Mutations in a minibinder designed against an Aspergillus cyanovirin-N domain-containing protein

Target sequence: MPSLKSLILLVIPAAVAEMQIGTTTEFRECSVNPRPIFAQTCIGFNSTGSTNFTRGVGCRQYGNTLCNGNYTTSGYRSGCFENIRFLQSFGTTSGGLYCFAS

Starting binder: LPFHGLSEDEAFRRLERAFEQNPEPVRQDQFRAMRRLVEGQSEADREQFLEAAYVFLRMLEETGDIREAFQAFISFLLN

A model of the two together, with the target as the first chain:
């Protein structure tokens, strides 16, 4: 039988759970092979890809895929954005996003 | 999500309170001017301003940094 602690963990409110905020892909225009992305999780990406947000977000943008060190901050409406947009302050070919869901 | 359940008035009242405590990014007269402009916008544009307010409140709660939260608010509206 599952323990009481295991049952409590199953009912913990989504306020601490990862919320899906969209998808990202290595292709342009949010086209093929999308994978889900989640709030308050480091999302590694390549500059050649694109990201579709399904809700408004505020994001920390990093010039590395580990979401470490220096970052810039932007907000995004729902919609598709080319990943190069997230790297404007860094000029790297890959980066990280750490986002907060609206 | 707590912020998505807030009415427009409640969300903007919370923004107003945040800027009262830390007026560096936005003075109260600037905030009131913004609210008056928003009230004159289409339903669709008002919904965009409301979603931007939700982003601000979430960022402020999670980071404690009003400058960062305000940057996300403004860039949301521009993106």
């Amino acid at each position: 039988m599952p323990s009481l602690k295991s049952l409590i963990l199953l009912v913990i409110p989504a306020a601490v759970a990862e919320m899906q905020i969209g998808t990202t892909t290595e292709f342009r225009e949010c086209s093929v092979n999308p994978r889900p992305i989640f709030a308050q999780t480091c999302i590694g990406f390549n500059s050649t890809g694109s990201t579709n947000f399904t809700r408004g977000v505020g994001c920390r943008q990093y010039g590395n895929t580990l979401c470490n060190g220096n970052y810039t901050t932007s907000g995004y409406r729902s919609g598709c954005f080319e990943n190069i947009r997230f790297l404007q302050s860094f000029g790297t070919t890959s980066g990280g996003l750490y986002c907060f869901a609206s | 999500l707590p912020f998505h359940g807030l009415s427009e008035d409640e969300a903007f009242r919370r923004l107003e309170r945040a800027f009262e405590q830390n007026p560096e990014p936005v003075r109260q007269d600037q905030f009131r001017a913004m609210r008056r402009l928003v009230e004159g916008q289409s339903e669709a544009d008002r919904e965009q301003f409301l979603e931007a307010a939700y982003v601000f409140l979430r960022m402020l709660e999670e980071t404690g940094d009003i400058r960062e939260a305000f940057q996300a608010f403004i860039s949301f509206l521009l993106n």

All structures and binding effects described here, however plausible, were computed rather than measured.

1. The variant combining L1K, E62Q, E68K and F76L ranked far worse than its parent, the starting binder, and had no reliable pose. Binder Glu68 had formed a salt bridge with target Arg60, which lysine would be expected to repel. Binder Phe76 had lain against target Gly56 and Gly75 through Arg77. Either substitution could have been costly.

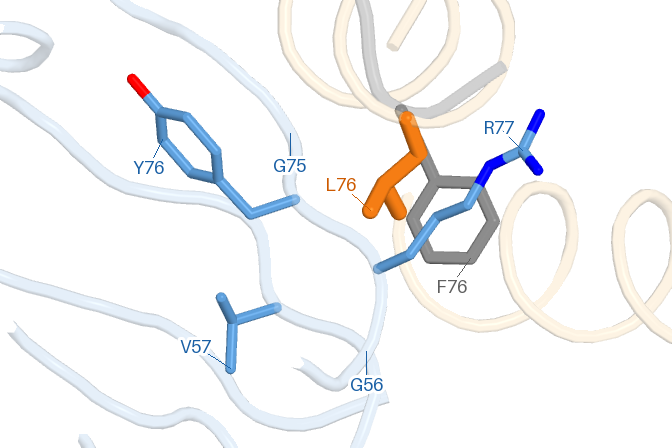
F76L overlaid on the parent's pose near target Gly56, Gly75, Tyr76 and Arg77, with the old side chain gray, the new one orange and target residues blue. Dashes in these pictures mark polar contacts in a single prediction; the discussion ignores those that don't recur across predictions.

2. With Q71R alone, predicted binding was far weaker. Binder Gln71 had rested against target Thr73, and the variant could not be placed confidently. A longer, positively charged side chain may have suited this spot poorly.

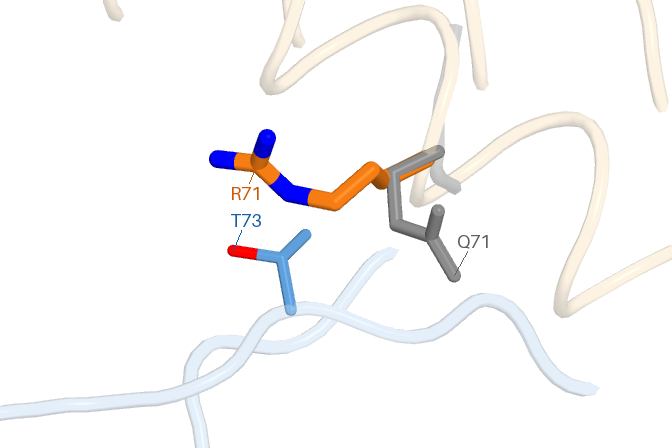
Q71R overlaid on the parent's pose beside target Thr73.

3. S75D came out far behind in the prediction. Binder Ser75 had touched target Ser74 and hydrogen-bonded to the backbone of target Gly75. The loss of a dependable pose suggested little room for a larger, charged group so near that strand.

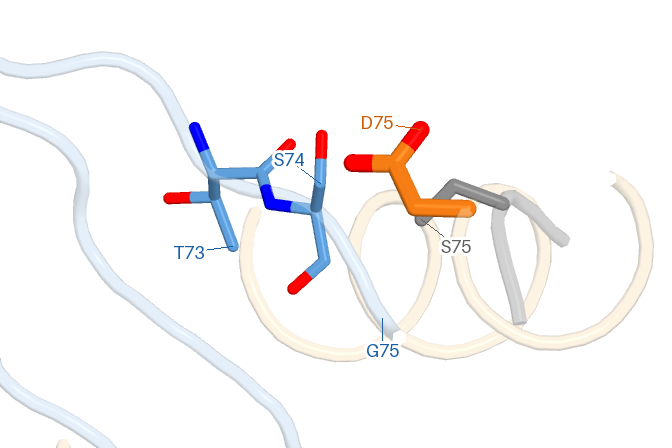
S75D overlaid on the parent's pose near target Thr73, Ser74 and Gly75.

4. E51D also ranked far worse, leaving the binding mode unresolved. Binder Glu51 had packed against target Gly56 and hydrogen-bonded to its backbone. Aspartate keeps the charge but is one carbon shorter, so reach probably mattered.

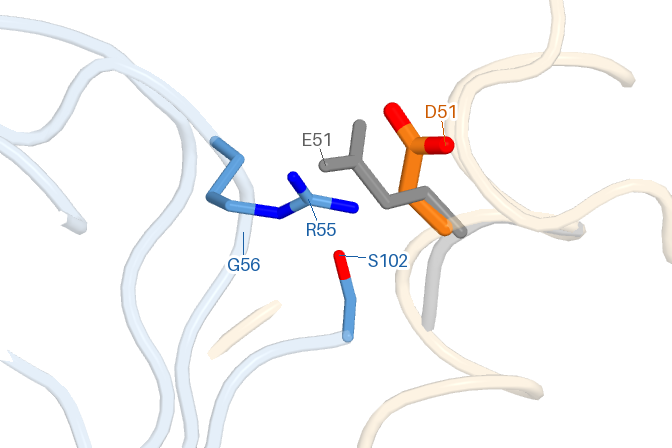
E51D overlaid on the parent's pose near target Arg55, Gly56 and Ser102.

5. Together, E62T, F76W, L77F and N79Y made predicted binding far weaker, with no credible pose. Binder Glu62 had hydrogen-bonded to target Gln40, and binder Asn79 to target Arg85 and the Gly75 backbone. Losing those bonds or crowding the helix end with larger rings could explain the result.

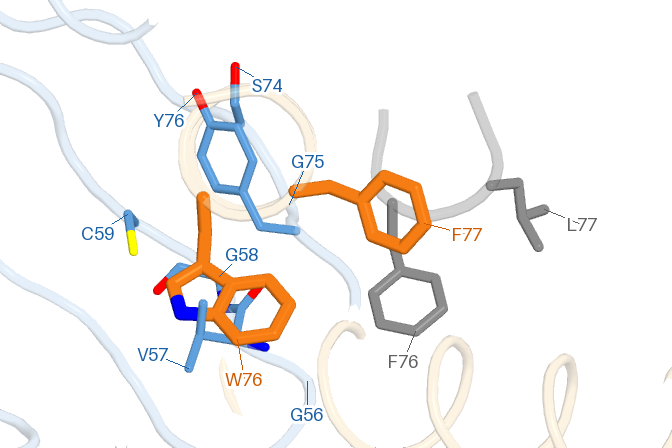
F76W and L77F overlaid on the parent's pose near target Gly56 through Cys59 and Ser74 through Tyr76.

6. The combination of Y54Q, E68D and L77F fell far behind in the prediction and did not dock convincingly. It removed the binder ring lying against target Ser102 and shortened the acid paired with target Arg60. Binder Leu77 had bonded to target Arg77 through its backbone, which phenylalanine could in principle still do.

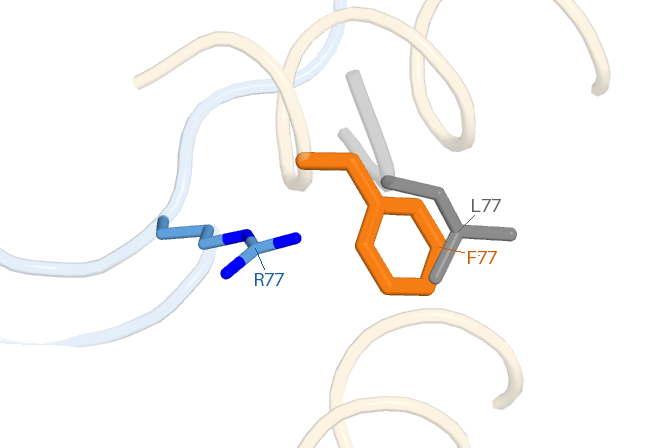
L77F overlaid on the parent's pose beside target Arg77.

7. A variant carrying Q48V, F76L and N79P ranked far worse and lacked a trustworthy pose. Binder Gln48 had only grazed target Arg77, making the other mutations likelier causes. Leucine lacks the flat ring of binder Phe76, and proline cannot reproduce the side-chain hydrogen bonds of binder Asn79.

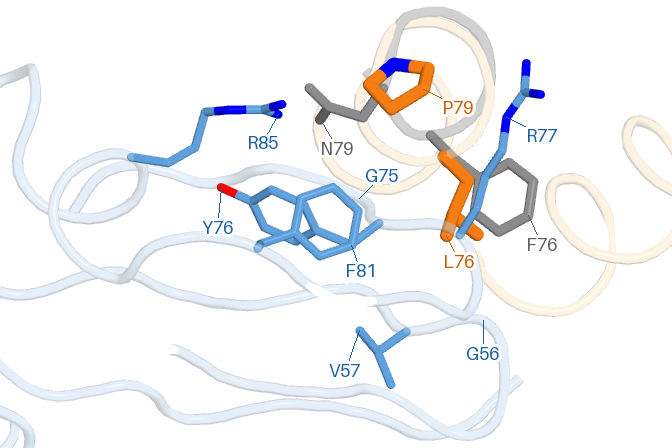
F76L and N79P overlaid on the parent's pose near target Gly56, Tyr76, Arg77 and Arg85.

8. Predicted binding was far weaker with H4F, E62R and Q71H, and the pose was uncertain. Phenylalanine could not supply the hydrogen bonds from binder His4 to target Arg55 and Ser102. The variant also reversed a charge beside target Gln40 and Phe100 and introduced a ring by target Thr73, so no single cause was evident.

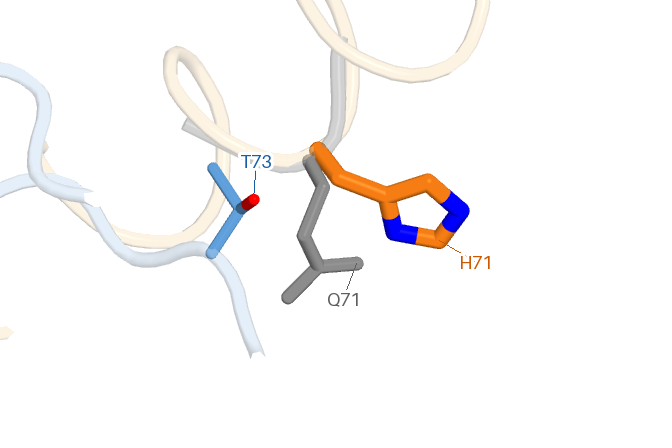
Q71H overlaid on the parent's pose beside target Thr73.

9. E51Y, M59F, E62Q and F76Q together came out far behind in the prediction, without a settled pose. Binder Glu51 and Phe76 had both contacted target Gly56, while binder Met59 and Glu62 had shared target Phe100. Disturbing both patches at once obscured each mutation's effect.

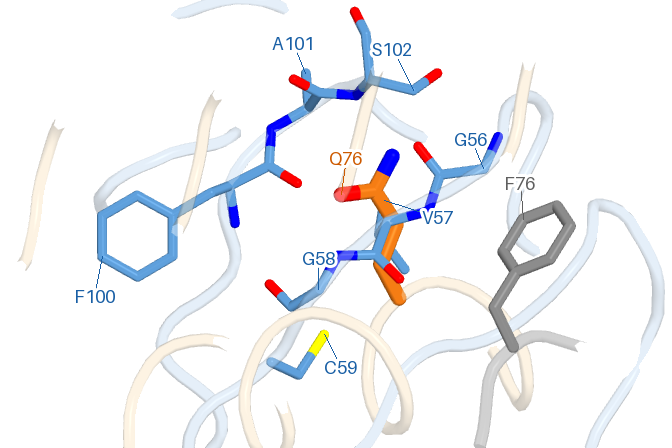
F76Q overlaid on the parent's pose, with target Gly56 through Cys59 and Phe100 through Ser102.

10. S75I alone ranked far worse and yielded no reliable pose. Isoleucine replaced the small binder serine beside target Ser74 and Gly75 with a branched hydrocarbon. Since charged and nonpolar replacements had fared alike, size was the likely shared problem.

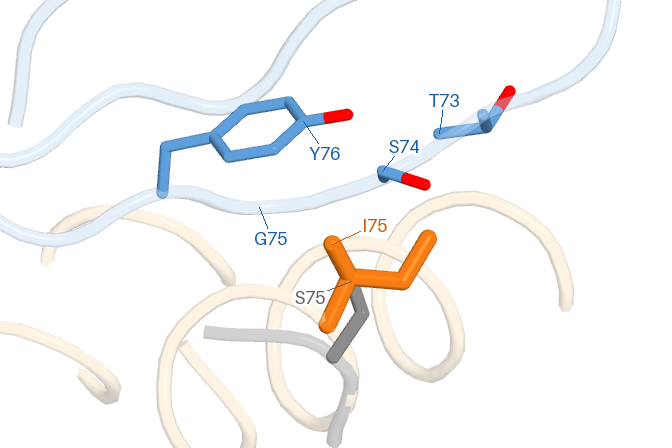
S75I overlaid on the parent's pose near target Thr73 through Tyr76.

11. The variant with H4K, Q48T and Q71T ranked better and became the parent. Binder Lys4 lost the histidine's hydrogen bonds and only brushed target Arg55, while binder Thr48 remained marginal at target Arg77. Binder Thr71 kept the packing on target Thr73, and binder Glu62 gained packing on target Gln40. These shifts did not clearly explain the gain, but showed that the His4 bonds were dispensable.

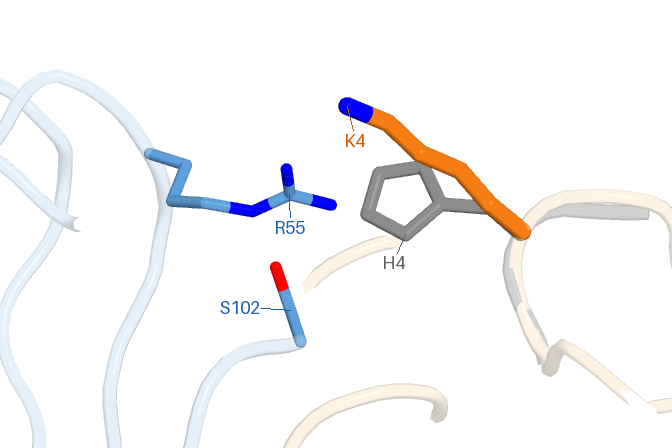
H4K near target Arg55 and Ser102.

12. S75G strengthened predicted binding and was carried forward. Binder Gly75 gave up the serine's hydrogen bond and made only faint contact with target Ser74 and Gly75. Given the aspartate and isoleucine results, removing the side chain probably let the helix sit more comfortably against the strand.

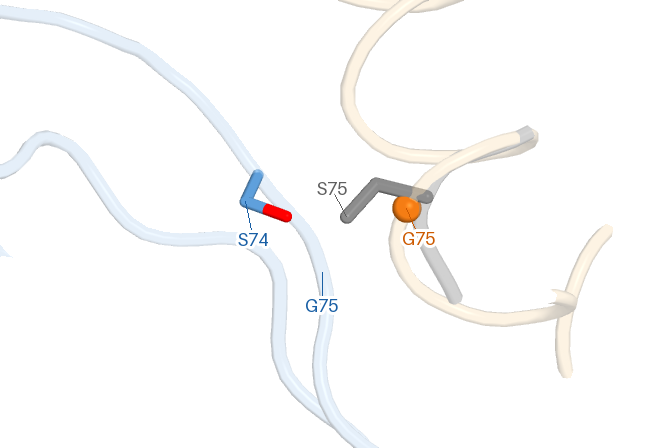
S75G beside target Ser74 and Gly75.

13. Y54R came out behind in the prediction and was dropped. Binder Tyr54 had packed against target Ser102, which arginine scarcely reached. Binder Arg58 also exchanged packing on target Phe100 for a hydrogen bond to target Gln40. The ring may have fitted this edge better than a flexible, charged chain.

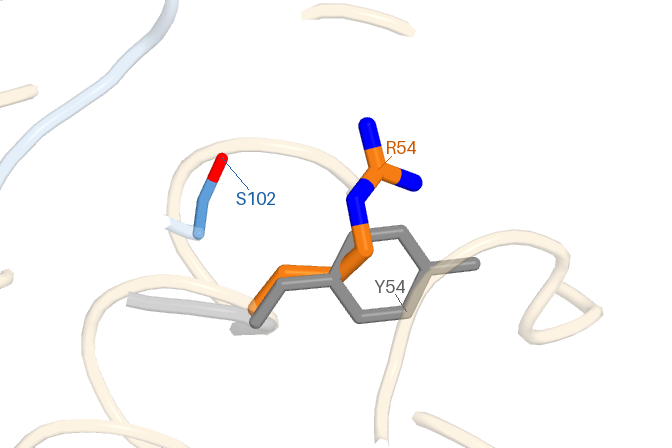
Y54R beside target Ser102.

14. With L1I, E51S, E68L and A72K, predicted binding was far weaker and no confident placement emerged. Serine shortened the binder's reach toward target Gly56, and leucine removed the acid facing target Arg60. Binder Ala72 had sat lightly against target Gly58 and Thr73 through Gly75, where lysine may not have fitted.

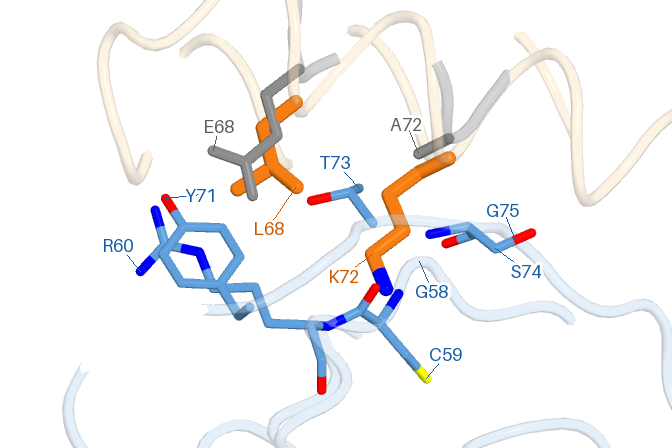
E68L and A72K overlaid on the parent's pose near target Gly58, Arg60, Tyr71 and Thr73 through Gly75.

15. F3Y, R14Q, M59F and F76Y together ranked better and were retained. Binder Phe59 kept the methionine's packing on target Gly58 and Phe100 and extended it to Thr73. Binder Tyr76 preserved the phenylalanine's contacts, including backbone bonds to target Gly75 and Arg77. Binder Tyr3 grazed target Ser102, and position 14 stayed off the interface. New hydrogen bonds joined the binder's Leu1 backbone, Glu51 and Glu68 to target Arg55, Ser102 and Tyr71, respectively, although binder Arg58 lost packing on target Phe100. Broader aromatic packing plausibly helped, but no mutation was isolated.

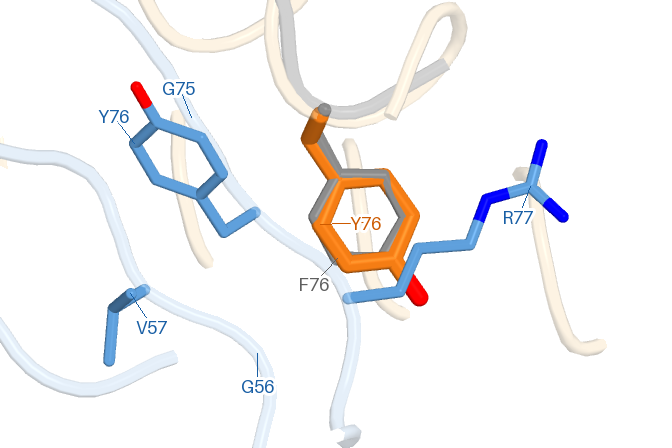
F76Y near target Gly56, Val57, Gly75, Tyr76 and Arg77.

16. Combining P2D, Y54R and R58K weakened predicted binding, so the parent was kept. Binder Asp2 brushed target Ser102, binder Arg54 maintained packing on it, and binder Lys58 packed on target Ala101 and Ser102 more than the arginine had. However, the bond from the binder's Leu1 backbone to target Arg55 disappeared. Y54R had already ranked worse alone and may have contributed again.

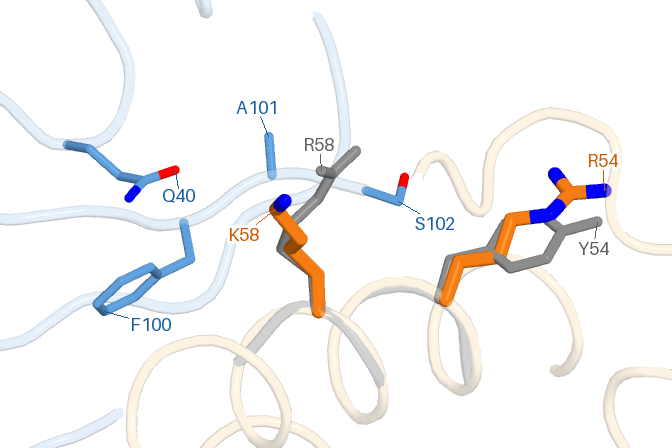
R58K and Y54R near target Gln40, Phe100, Ala101 and Ser102.

The best design was variant 15, which carried F3Y, H4K, R14Q, Q48T, M59F, Q71T, S75G and F76Y. It ranked far better than the starting binder and had a confidently predicted interface.

Final binder: LPYKGLSEDEAFRQLERAFEQNPEPVRQDQFRAMRRLVEGQSEADRETFLEAAYVFLRFLEETGDIREAFTAFIGYLLN

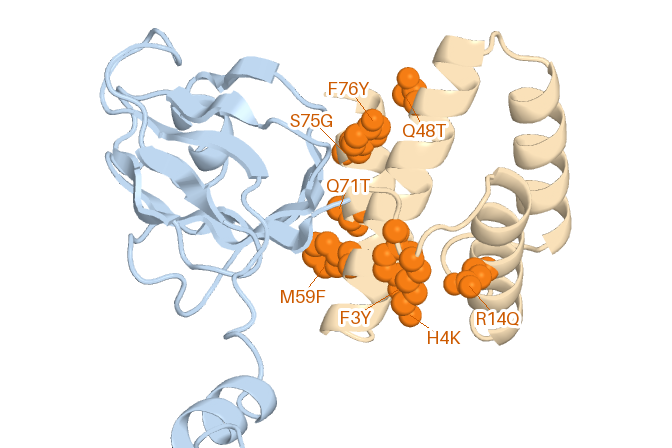
The final complex, with the target pale blue, the binder pale orange and side chains differing from the start as orange spheres.

Overall, the predictions favored two binder helices lying close against the target's glycine-rich strands. Aromatic rings at binder positions 59 and 76 covered the patches around target Gly58 and Phe100 and around Gly56 and Gly75, supported by binder Val55, Thr63 and Tyr54. Glutamates suited binder positions 51, 62 and 68, reaching target Gly56, Gln40 and Arg60, respectively, while binder Asn79 hydrogen-bonded to target Ser74, Gly75 and Arg85. Glycine was preferred at binder position 75, and a compact threonine was accommodated at 71.

Single mutations argued against larger side chains at binder position 75, arginine at 54 or 71, and a shorter acid at 51. Replacing binder Glu62, Glu68 or Asn79, enlarging Ala72, or putting anything but phenylalanine or tyrosine at 76 was also disfavored, though only in combinations that left individual effects uncertain.